# Mutational analysis of a minibinder against pyruvoyl-dependent arginine decarboxylase

The target was pyruvoyl-dependent arginine decarboxylase from Methanobacteriaceae.

Target sequence: MKIAIVSGKDEGPTRLNAFDNALTAAGIGDVNLIKVSSMLGKNTQVKDLPKLKPGAMVNCVLSSVTSSKPGDTITAVVAVAIGEKLGCVVETTGTNKDPQDLIGEANFMVNYMMEKREVEIKDIIIESASTTVENIASVVASVVYLNDEIIEG

Starting sequence of the 65-residue minibinder: QQRIRMIYGNNFTKEQLERMIKVAKRMLKMYEKQAKKGNDEDLRDMIKFAYRYIKFLEEKYEEKQ

This is the structural model for those sequences.
């Protein structure tokens, strides 16, 4: 299985616009995101995000936080555990929480999921975005499931 | 029973491992407190996992010294 792991953050004039701008900053703003739960196939490979076809239907795991309260700190995290037989993805979010605490929680959770399934972890990748809100801001972190149908070119 | 192996190449720093241990110990304390209120088999499994996970992280932390 092939995935890309991305994150983004931005401000916007409305909550929807901030979220859209954060997705655009992550390279996934021009597609339709379909949220899936948490599972990766065998021997998953992490790729750089290619250019996606505008309007494509794209499966993803998505972590996001939007806030309109100036001074808030917001954080979105995804943690990816890769194994030979399968892999797992978890997401955590927080407002006014230490990003390193959220990263630690995500790592704990994804390790638990792999132990429960009795799959040895080959690698763990953790992606996060964090910012302090100026007016209205959003942060996103995502695992994007790649296939030839959604890649432009 | 298969043991979880967390493969941390050189991707996690000593500081990151220290923080992960602190977070895991906090979560363990929370689970142990909840376990005193009842007998929950899933909670017992989570506590057992937390001990193994913390031990594994502490071993990785010591390896970076």
């Amino acid at each position: 299985m092939k995935i890309a792991i991305v994150s983004g953050k931005d401000e916007g004039p409305t909550r929807l616009n901030a979220f859209d701008n954060a997705l655009t900053a992550a390279g996934i703003g021009d597609v339709n995101l379909i949220k899936v739960s948490s599972m990766l196939g065998k021997n998953t490979q992490v790729k750089d995000l290619p250019k996606l076809k505008p309007g494509a239907m794209v499966n993803c795991v998505l972590s996001s936080v939007t806030s309109s309260k100036p001074g808030d700190t917001i954080t979105a995290v995804v943690a990816v555990a890769i194994g030979e037989k399968l892999g797992c993805v978890v997401e955590t979010t927080g407002t006014n929480k230490d990003p390193q605490d959220l990263i630690g929680e995500a790592n704990f959770m994804v390790n638990y999921m792999m132990e429960k399934r009795e799959v040895e972890i080959k690698d763990i990748i953790i992606e996060s975005a964090s910012t302090t809100v100026e007016n209205i801001a959003s942060v996103v972190a995502s695992v994007v499931y790649l296939n030839d149908e959604i890649i432009e070119g | 029973q298969q043991r979880i192996r967390m493969i941390y190449g050189n991707n996690f720093t000593k500081e990151q491992l220290e923080r992960m241990i602190k977070v895991a110990k906090r979560m363990l304390k929370m689970y142990e407190k909840q376990a005193k209120k009842g007998n929950d088999e899933d909670l017992r499994d989570m506590i057992k996992f937390a001990y193994r996970y913390i031990k594994f992280l502490e071993e990785k932390y010591e390896e970076k010294q």

Nothing was measured in the laboratory; all structures and effects on binding are computed predictions.

(1) For the binder in complex with the target, A50L was predicted to be an affinity-reducing change. In the starting design, A50 of the binder's second helix lay against target F108. The mutant could not be placed reliably on the target, so the contacts of the leucine are unknown. A plausible inference is that the space beside the F108 ring accommodated a methyl group but not a larger, branched side chain. The starting design remained the incumbent.

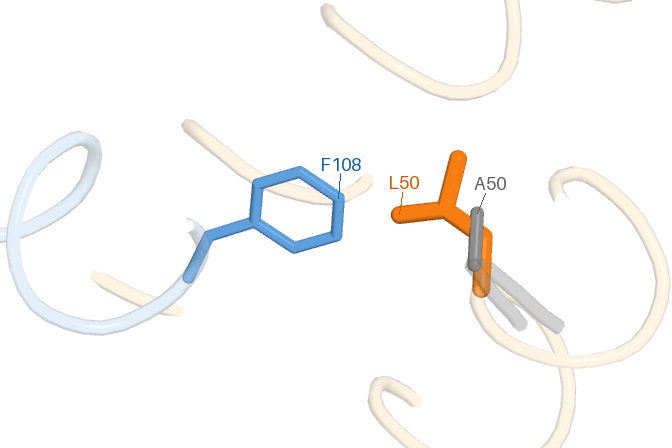
Binder mutation A50L beside target F108, with the old side chain in gray, the new one in orange and the target residue in blue. Dashes in these pictures mark polar contacts in a single prediction; the text counts only contacts that most of the models share.

(2) R52S, also in the binder's second helix, had a neutral influence on predicted binding. R52 had formed a salt bridge with target E115, whereas the short serine made no stable contact with the target. The ion pair apparently contributed little, as is common where water competes for both charges. The mutation was not retained.

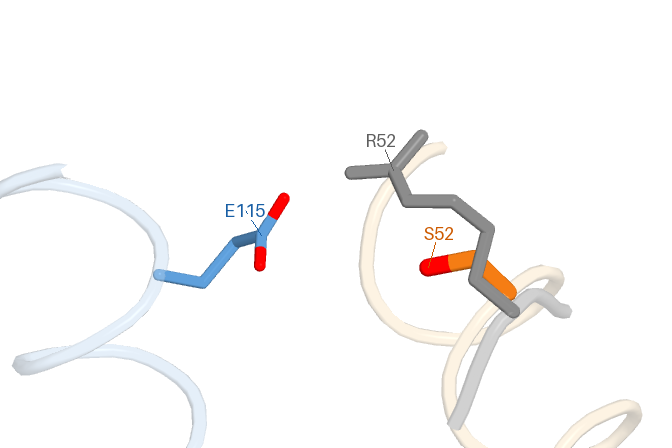
Binder mutation R52S, shown with target E115.

(3) With the introduction of F12I/M27Q/Y53T, affinity for the target was expected to decrease. Binder Y53, in the second helix, had hydrogen-bonded to target N107 and the backbone of F108 while resting against F108 and N111; threonine kept only the packing with F108. In the binder's first helix, Q27 still met F108, although with a more polar side chain, and in the loop I12 lost the marginal contact of F12 with N107.

Elsewhere, binder Q1 and Q2 gained hydrogen bonds to target S7 and Q100, respectively, and binder R5 came to lie against target D123. These gains evidently did not compensate. Loss of the tyrosine is a reasonable explanation, but the mutations were not separated, and none was kept.

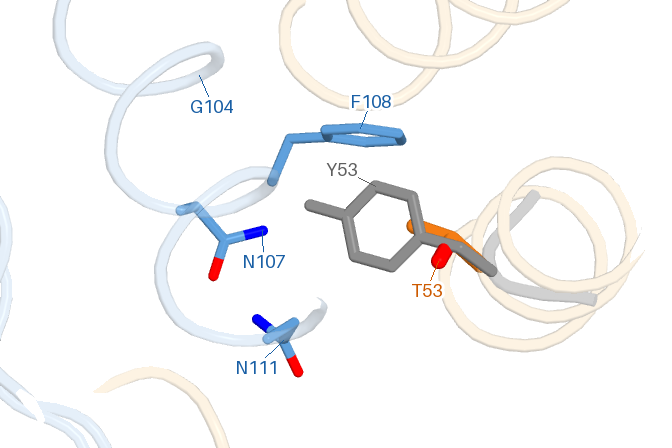
Binder mutation Y53T, shown with target G104, N107, F108 and N111.

(4) With I7P/R19I/Y53F, the binder was predicted to grip the target less well. Binder R19, in the first helix, had formed salt bridges with target D98 and D101 and leaned on Q100. Isoleucine offered no charge to this acidic patch and only grazed Q100. Binder F53 preserved the ring packing with target F108 and N111 but lacked the tyrosine's hydrogen bonds. In the binder loop, I7 had brushed target K122, D123 and I124, and proline brushed only D123. New contacts of binder Q1 with target S7 and binder M27 with target E105 did not appear to offset the lost polar interactions. The incumbent was unchanged.

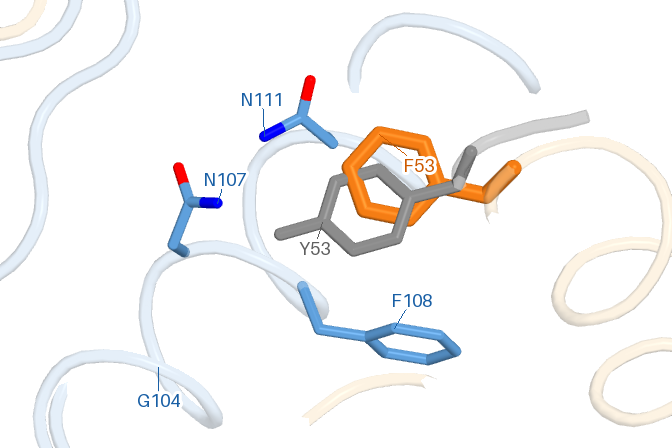
Binder mutation Y53F, shown with target G104, N107, F108 and N111.

(5) In the modelled complex, Q2R was an affinity-neutral change. Q2, in the binder's N-terminal strand, had no persistent target contact, while R2 formed a main-chain hydrogen bond with the backbone of target S128. Such a bond does not require an arginine side chain, and the added charge found no steady partner, which may explain the lack of benefit. Glutamine was retained.

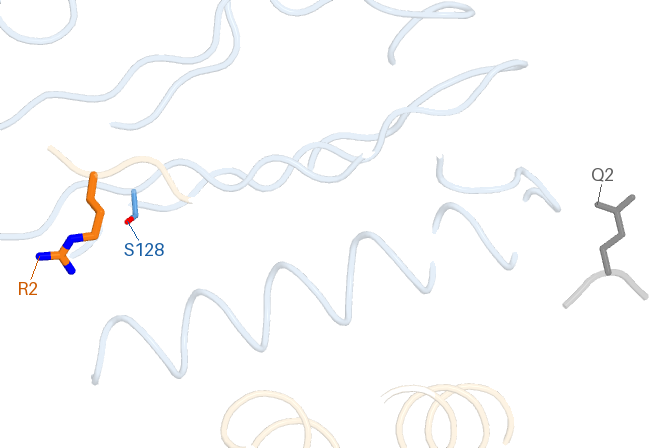
Binder mutation Q2R near target S128, with the earlier binder superimposed on the new pose.

(6) M6D, within the binder's strand, was predicted to favor binding to the target. M6 had made no lasting contact, whereas D6 formed a backbone-to-backbone hydrogen bond with I124 in a target strand. Nearby, binder Q1 and Q2 gained hydrogen bonds to target S7 and Q100, and binder R5 settled against target D123. The pattern suggests that the whole N-terminal segment lay more closely along the target strand. Because the new bond at position 6 involved the main chain, the contacts do not show why aspartate in particular helped. This mutant became the incumbent.

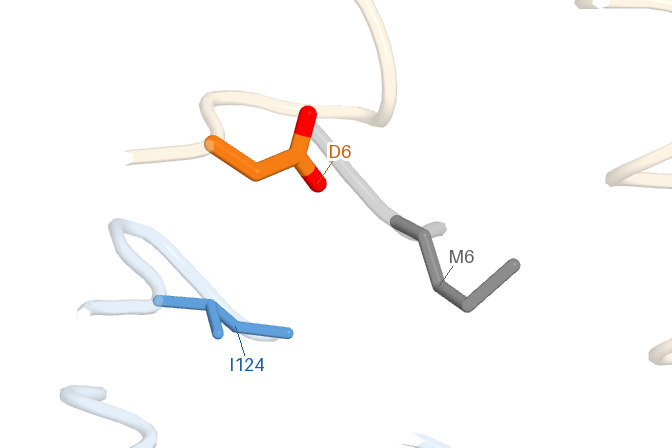
Binder mutation M6D near target I124, with the earlier binder superimposed on the new pose.

(7) Following M27F, affinity for the target was expected to increase. Methionine at this first-helix position of the binder had contacted target F108; phenylalanine kept that contact and also reached E105. A broad, rigid ring probably covered this part of the target helix more fully, meeting both the aromatic F108 and the nonpolar stem of the glutamate. M27F was carried forward together with M6D.

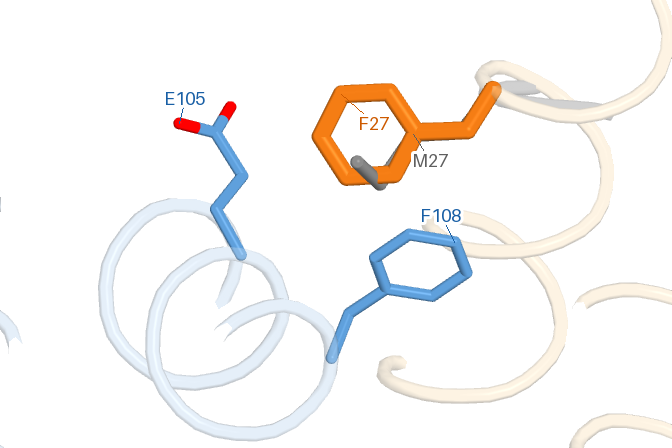
Binder mutation M27F, shown with target E105 and F108.

(8) With F12T/A24M, the binder's modelled grip on the target was far weaker. In the incumbent, loop residue F12 only skimmed target N107 and I126, while A24 in the first helix sat against target F108. No dependable arrangement of the mutant complex was obtained. As with A50L, a larger residue had replaced an alanine facing F108, so crowding is a plausible cause, although removal of the ring at position 12 may also have mattered. Both mutations were discarded.

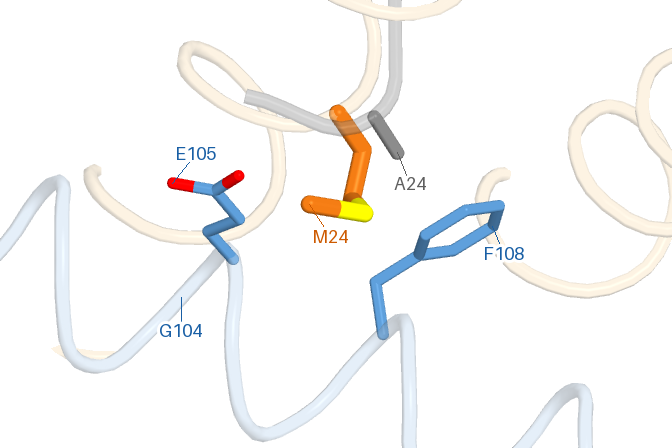
Binder mutation A24M, shown with target G104, E105 and F108.

(9) For the bound minibinder, K36A was computed to be an affinity-neutral change. Neither lysine nor alanine at this position in the binder's first helix engaged the target consistently, in keeping with a site outside the interface. The incumbent stood.

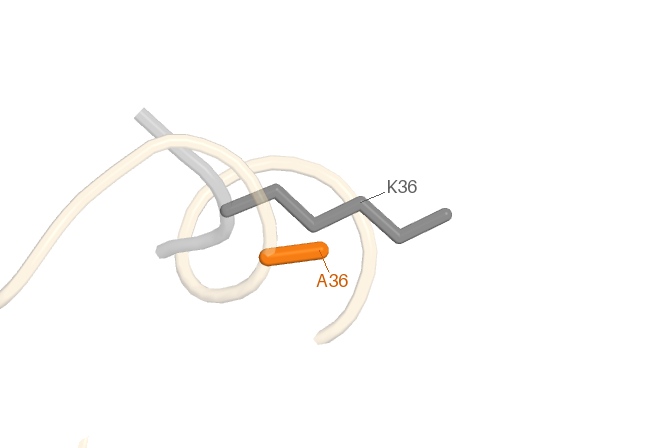
Binder mutation K36A, with no target residue near enough to be drawn.

(10) Y53F alone, within the binding face of the second helix, was predicted to disfavor binding. The binder's ring still rested on target F108 and N111, but the hydrogen bonds to N107 and the F108 backbone disappeared. Since the two residues differ only by a hydroxyl group, the comparison suggests that these bonds were useful in this incumbent. Tyrosine was kept.

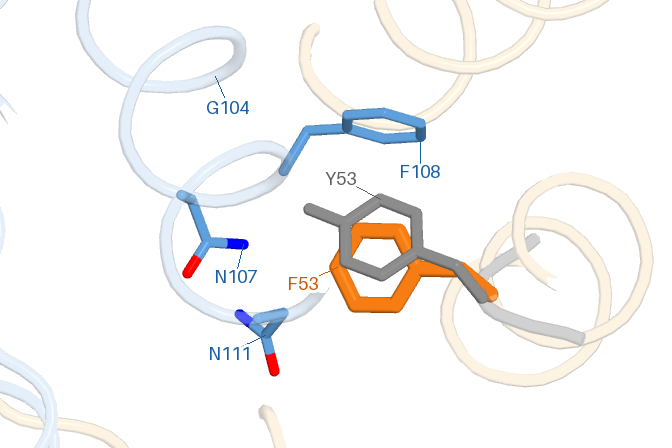
Binder mutation Y53F beside target G104, N107, F108 and N111.

(11) In the case of R52K, affinity was expected to stay about the same. Lysine preserved the binder's salt bridge with target E115, while binder M46 lost its contact with target Y112. Taken with R52S, the result indicated a tolerant position, where neither changing nor removing the positive group made much difference. The mutation was not adopted.

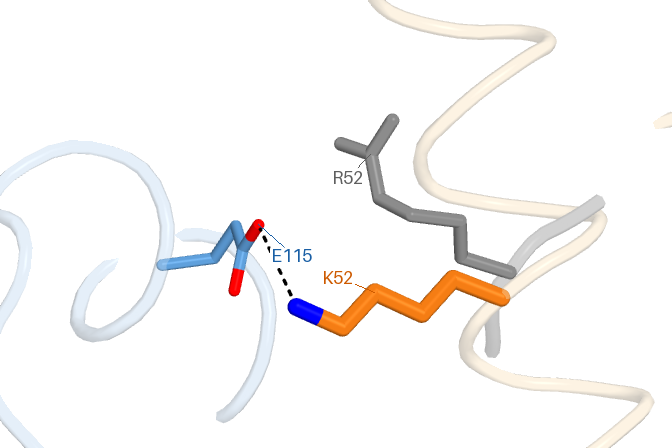
Binder mutation R52K, shown with target E115.

(12) With F27D, the binder was predicted to hold the target far less tightly. Binder F27 had covered target E105 and F108. Aspartate gave up this packing and placed a negative charge close to that of E105. Binder A24 also lost contact with F108, although binder I7 gained one with target D123. Charge repulsion and the loss of nonpolar surface probably acted together, consistent with the earlier benefit of phenylalanine over methionine. The incumbent kept F27.

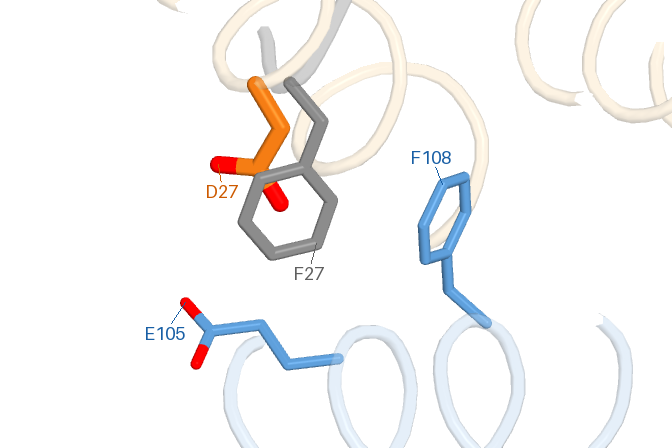
Binder mutation F27D, shown with target E105 and F108.

(13) In the complex, F12Y/M20F was predicted to be an affinity-enhancing change. In the binder loop, Y12 formed a hydrogen bond with target N107, which F12 had only grazed. In the first helix, M20 had contacted N107 alone, whereas F20 spread across target I103, G104 and N107. Glycine leaves a shallow hollow on a helix surface, and the ring may have filled the one at G104. Binder Y8 also gained packing against target I121. Either mutation could account for the improvement, and both entered the new incumbent.

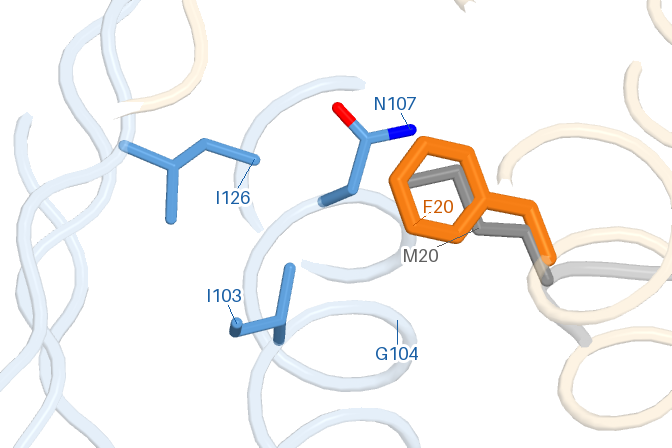
Binder mutation M20F, shown with target I103, G104, N107 and I126.

(14) Y8G/Y31F/Y53F, spanning the binder's loop and both helices, favored binding in the prediction. G8 gave up the contacts of Y8 with target I121 and K122, and F31 met target F108 as Y31 had. F53 again retained its packing with F108 and N111 while losing the hydrogen bonds. In the binder strand, R3 gained contact with target E127 and I4 lost contact with target I103.

These contacts do not readily explain the gain. Y53F alone had been unfavorable in mutant 10, so either the accompanying mutations outweighed its cost or that cost had changed in the new surroundings. Glycine may have let the loop relax, but this was not examined separately. All three mutations were carried forward.

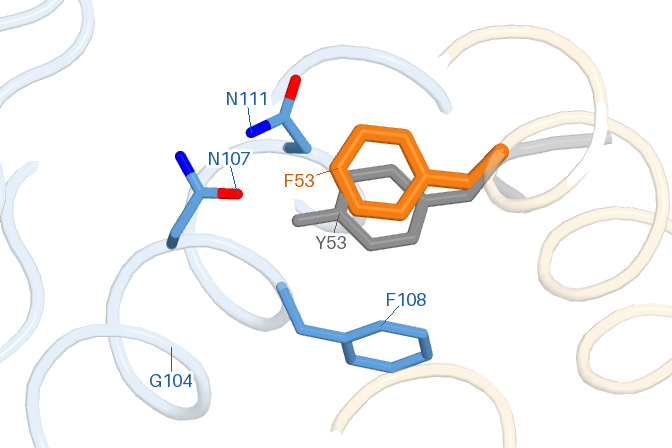
Binder mutation Y53F, drawn with target G104, N107, F108 and N111.

(15) After Q2A/D6N, affinity for the target was expected to fall. Both binder strand positions kept their main-chain hydrogen bonds, A2 with target S128 and N6 with target I124. Alanine, however, could not reproduce the hydrogen bond from Q2 to target Q100, and asparagine removed the charge at position 6. Side chains thus seemed to matter even where backbone pairing survived, though the loss cannot be assigned to either mutation. The incumbent was retained.

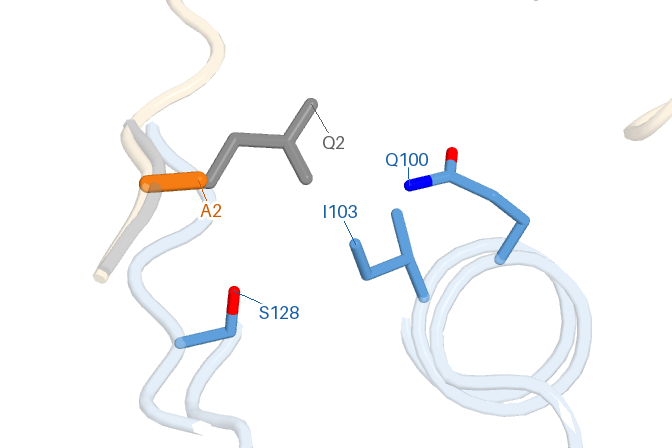
Binder mutation Q2A, shown with target Q100, I103 and S128.

(16) With Q2E/I7P, the binder's predicted grip on the target was much poorer. Binder E2 maintained the hydrogen bonds to target Q100 and the S128 backbone. In the loop, P7 lay against target D123, where I7 had only brushed K122 and D123. The contacts do not account for so large a loss. A new negative charge may have been unwelcome on this acidic face of the target, or proline may have strained the backbone just beyond the binder strand. Neither mutation was kept.

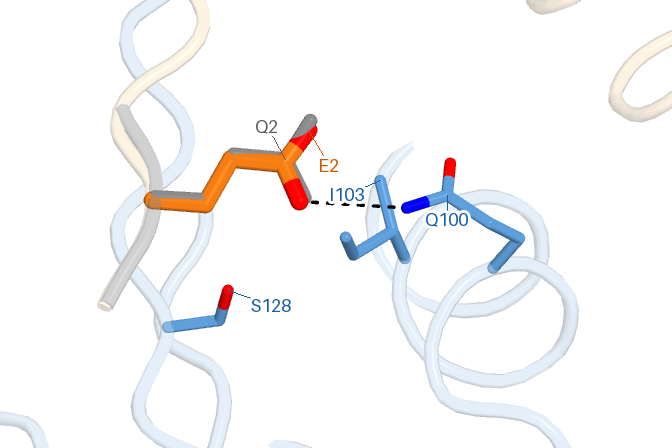
Binder mutation Q2E, shown with target Q100, I103 and S128.

The best design overall was mutant 14, which carried M6D/Y8G/F12Y/M20F/M27F/Y31F/Y53F and was predicted to bind far better than the starting design, with a confidently modelled interface.

Final sequence: QQRIRDIGGNNYTKEQLERFIKVAKRFLKMFEKQAKKGNDEDLRDMIKFAYRFIKFLEEKYEEKQ

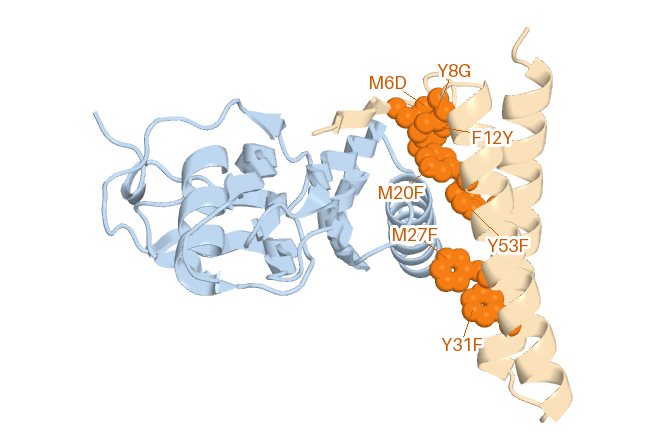
The whole final complex, with the target in pale blue, the binder in pale orange and the side chains that differ from the start as orange spheres.

Taken together, the predictions favored a binder that covers the target helix from I103 to Y112 with nonpolar side chains, centered on F108. Binder F27, F31, F49 and F53 surrounded that residue along with the small A24 and A50, while F20 lay over target G104. Phenylalanine at position 27 was beneficial on its own, whereas F20 and the hydrogen-bonding Y12 were favored as a pair. Position 53 appeared to suit an aromatic ring; its hydroxyl helped when examined alone but was absent from the best design.

The predictions also favored a binder strand paired through the backbones of Q2, I4 and D6 with target S128, I126 and I124, with glutamine at position 2 also reaching target Q100. Binder R19 and R26 supplied positive charge to the acidic patch of target D98, D101 and E105, although neither was varied alone, while binder positions 36 and 52 tolerated the substitutions tried. The changes most clearly to be avoided were an acidic residue at binder position 27 and added bulk at position 50. On the less direct evidence of combined mutations, the predictions also argued against enlarging A24, removing the charge of R19 or the ring at position 12, placing alanine or glutamate at position 2, and introducing proline at position 7.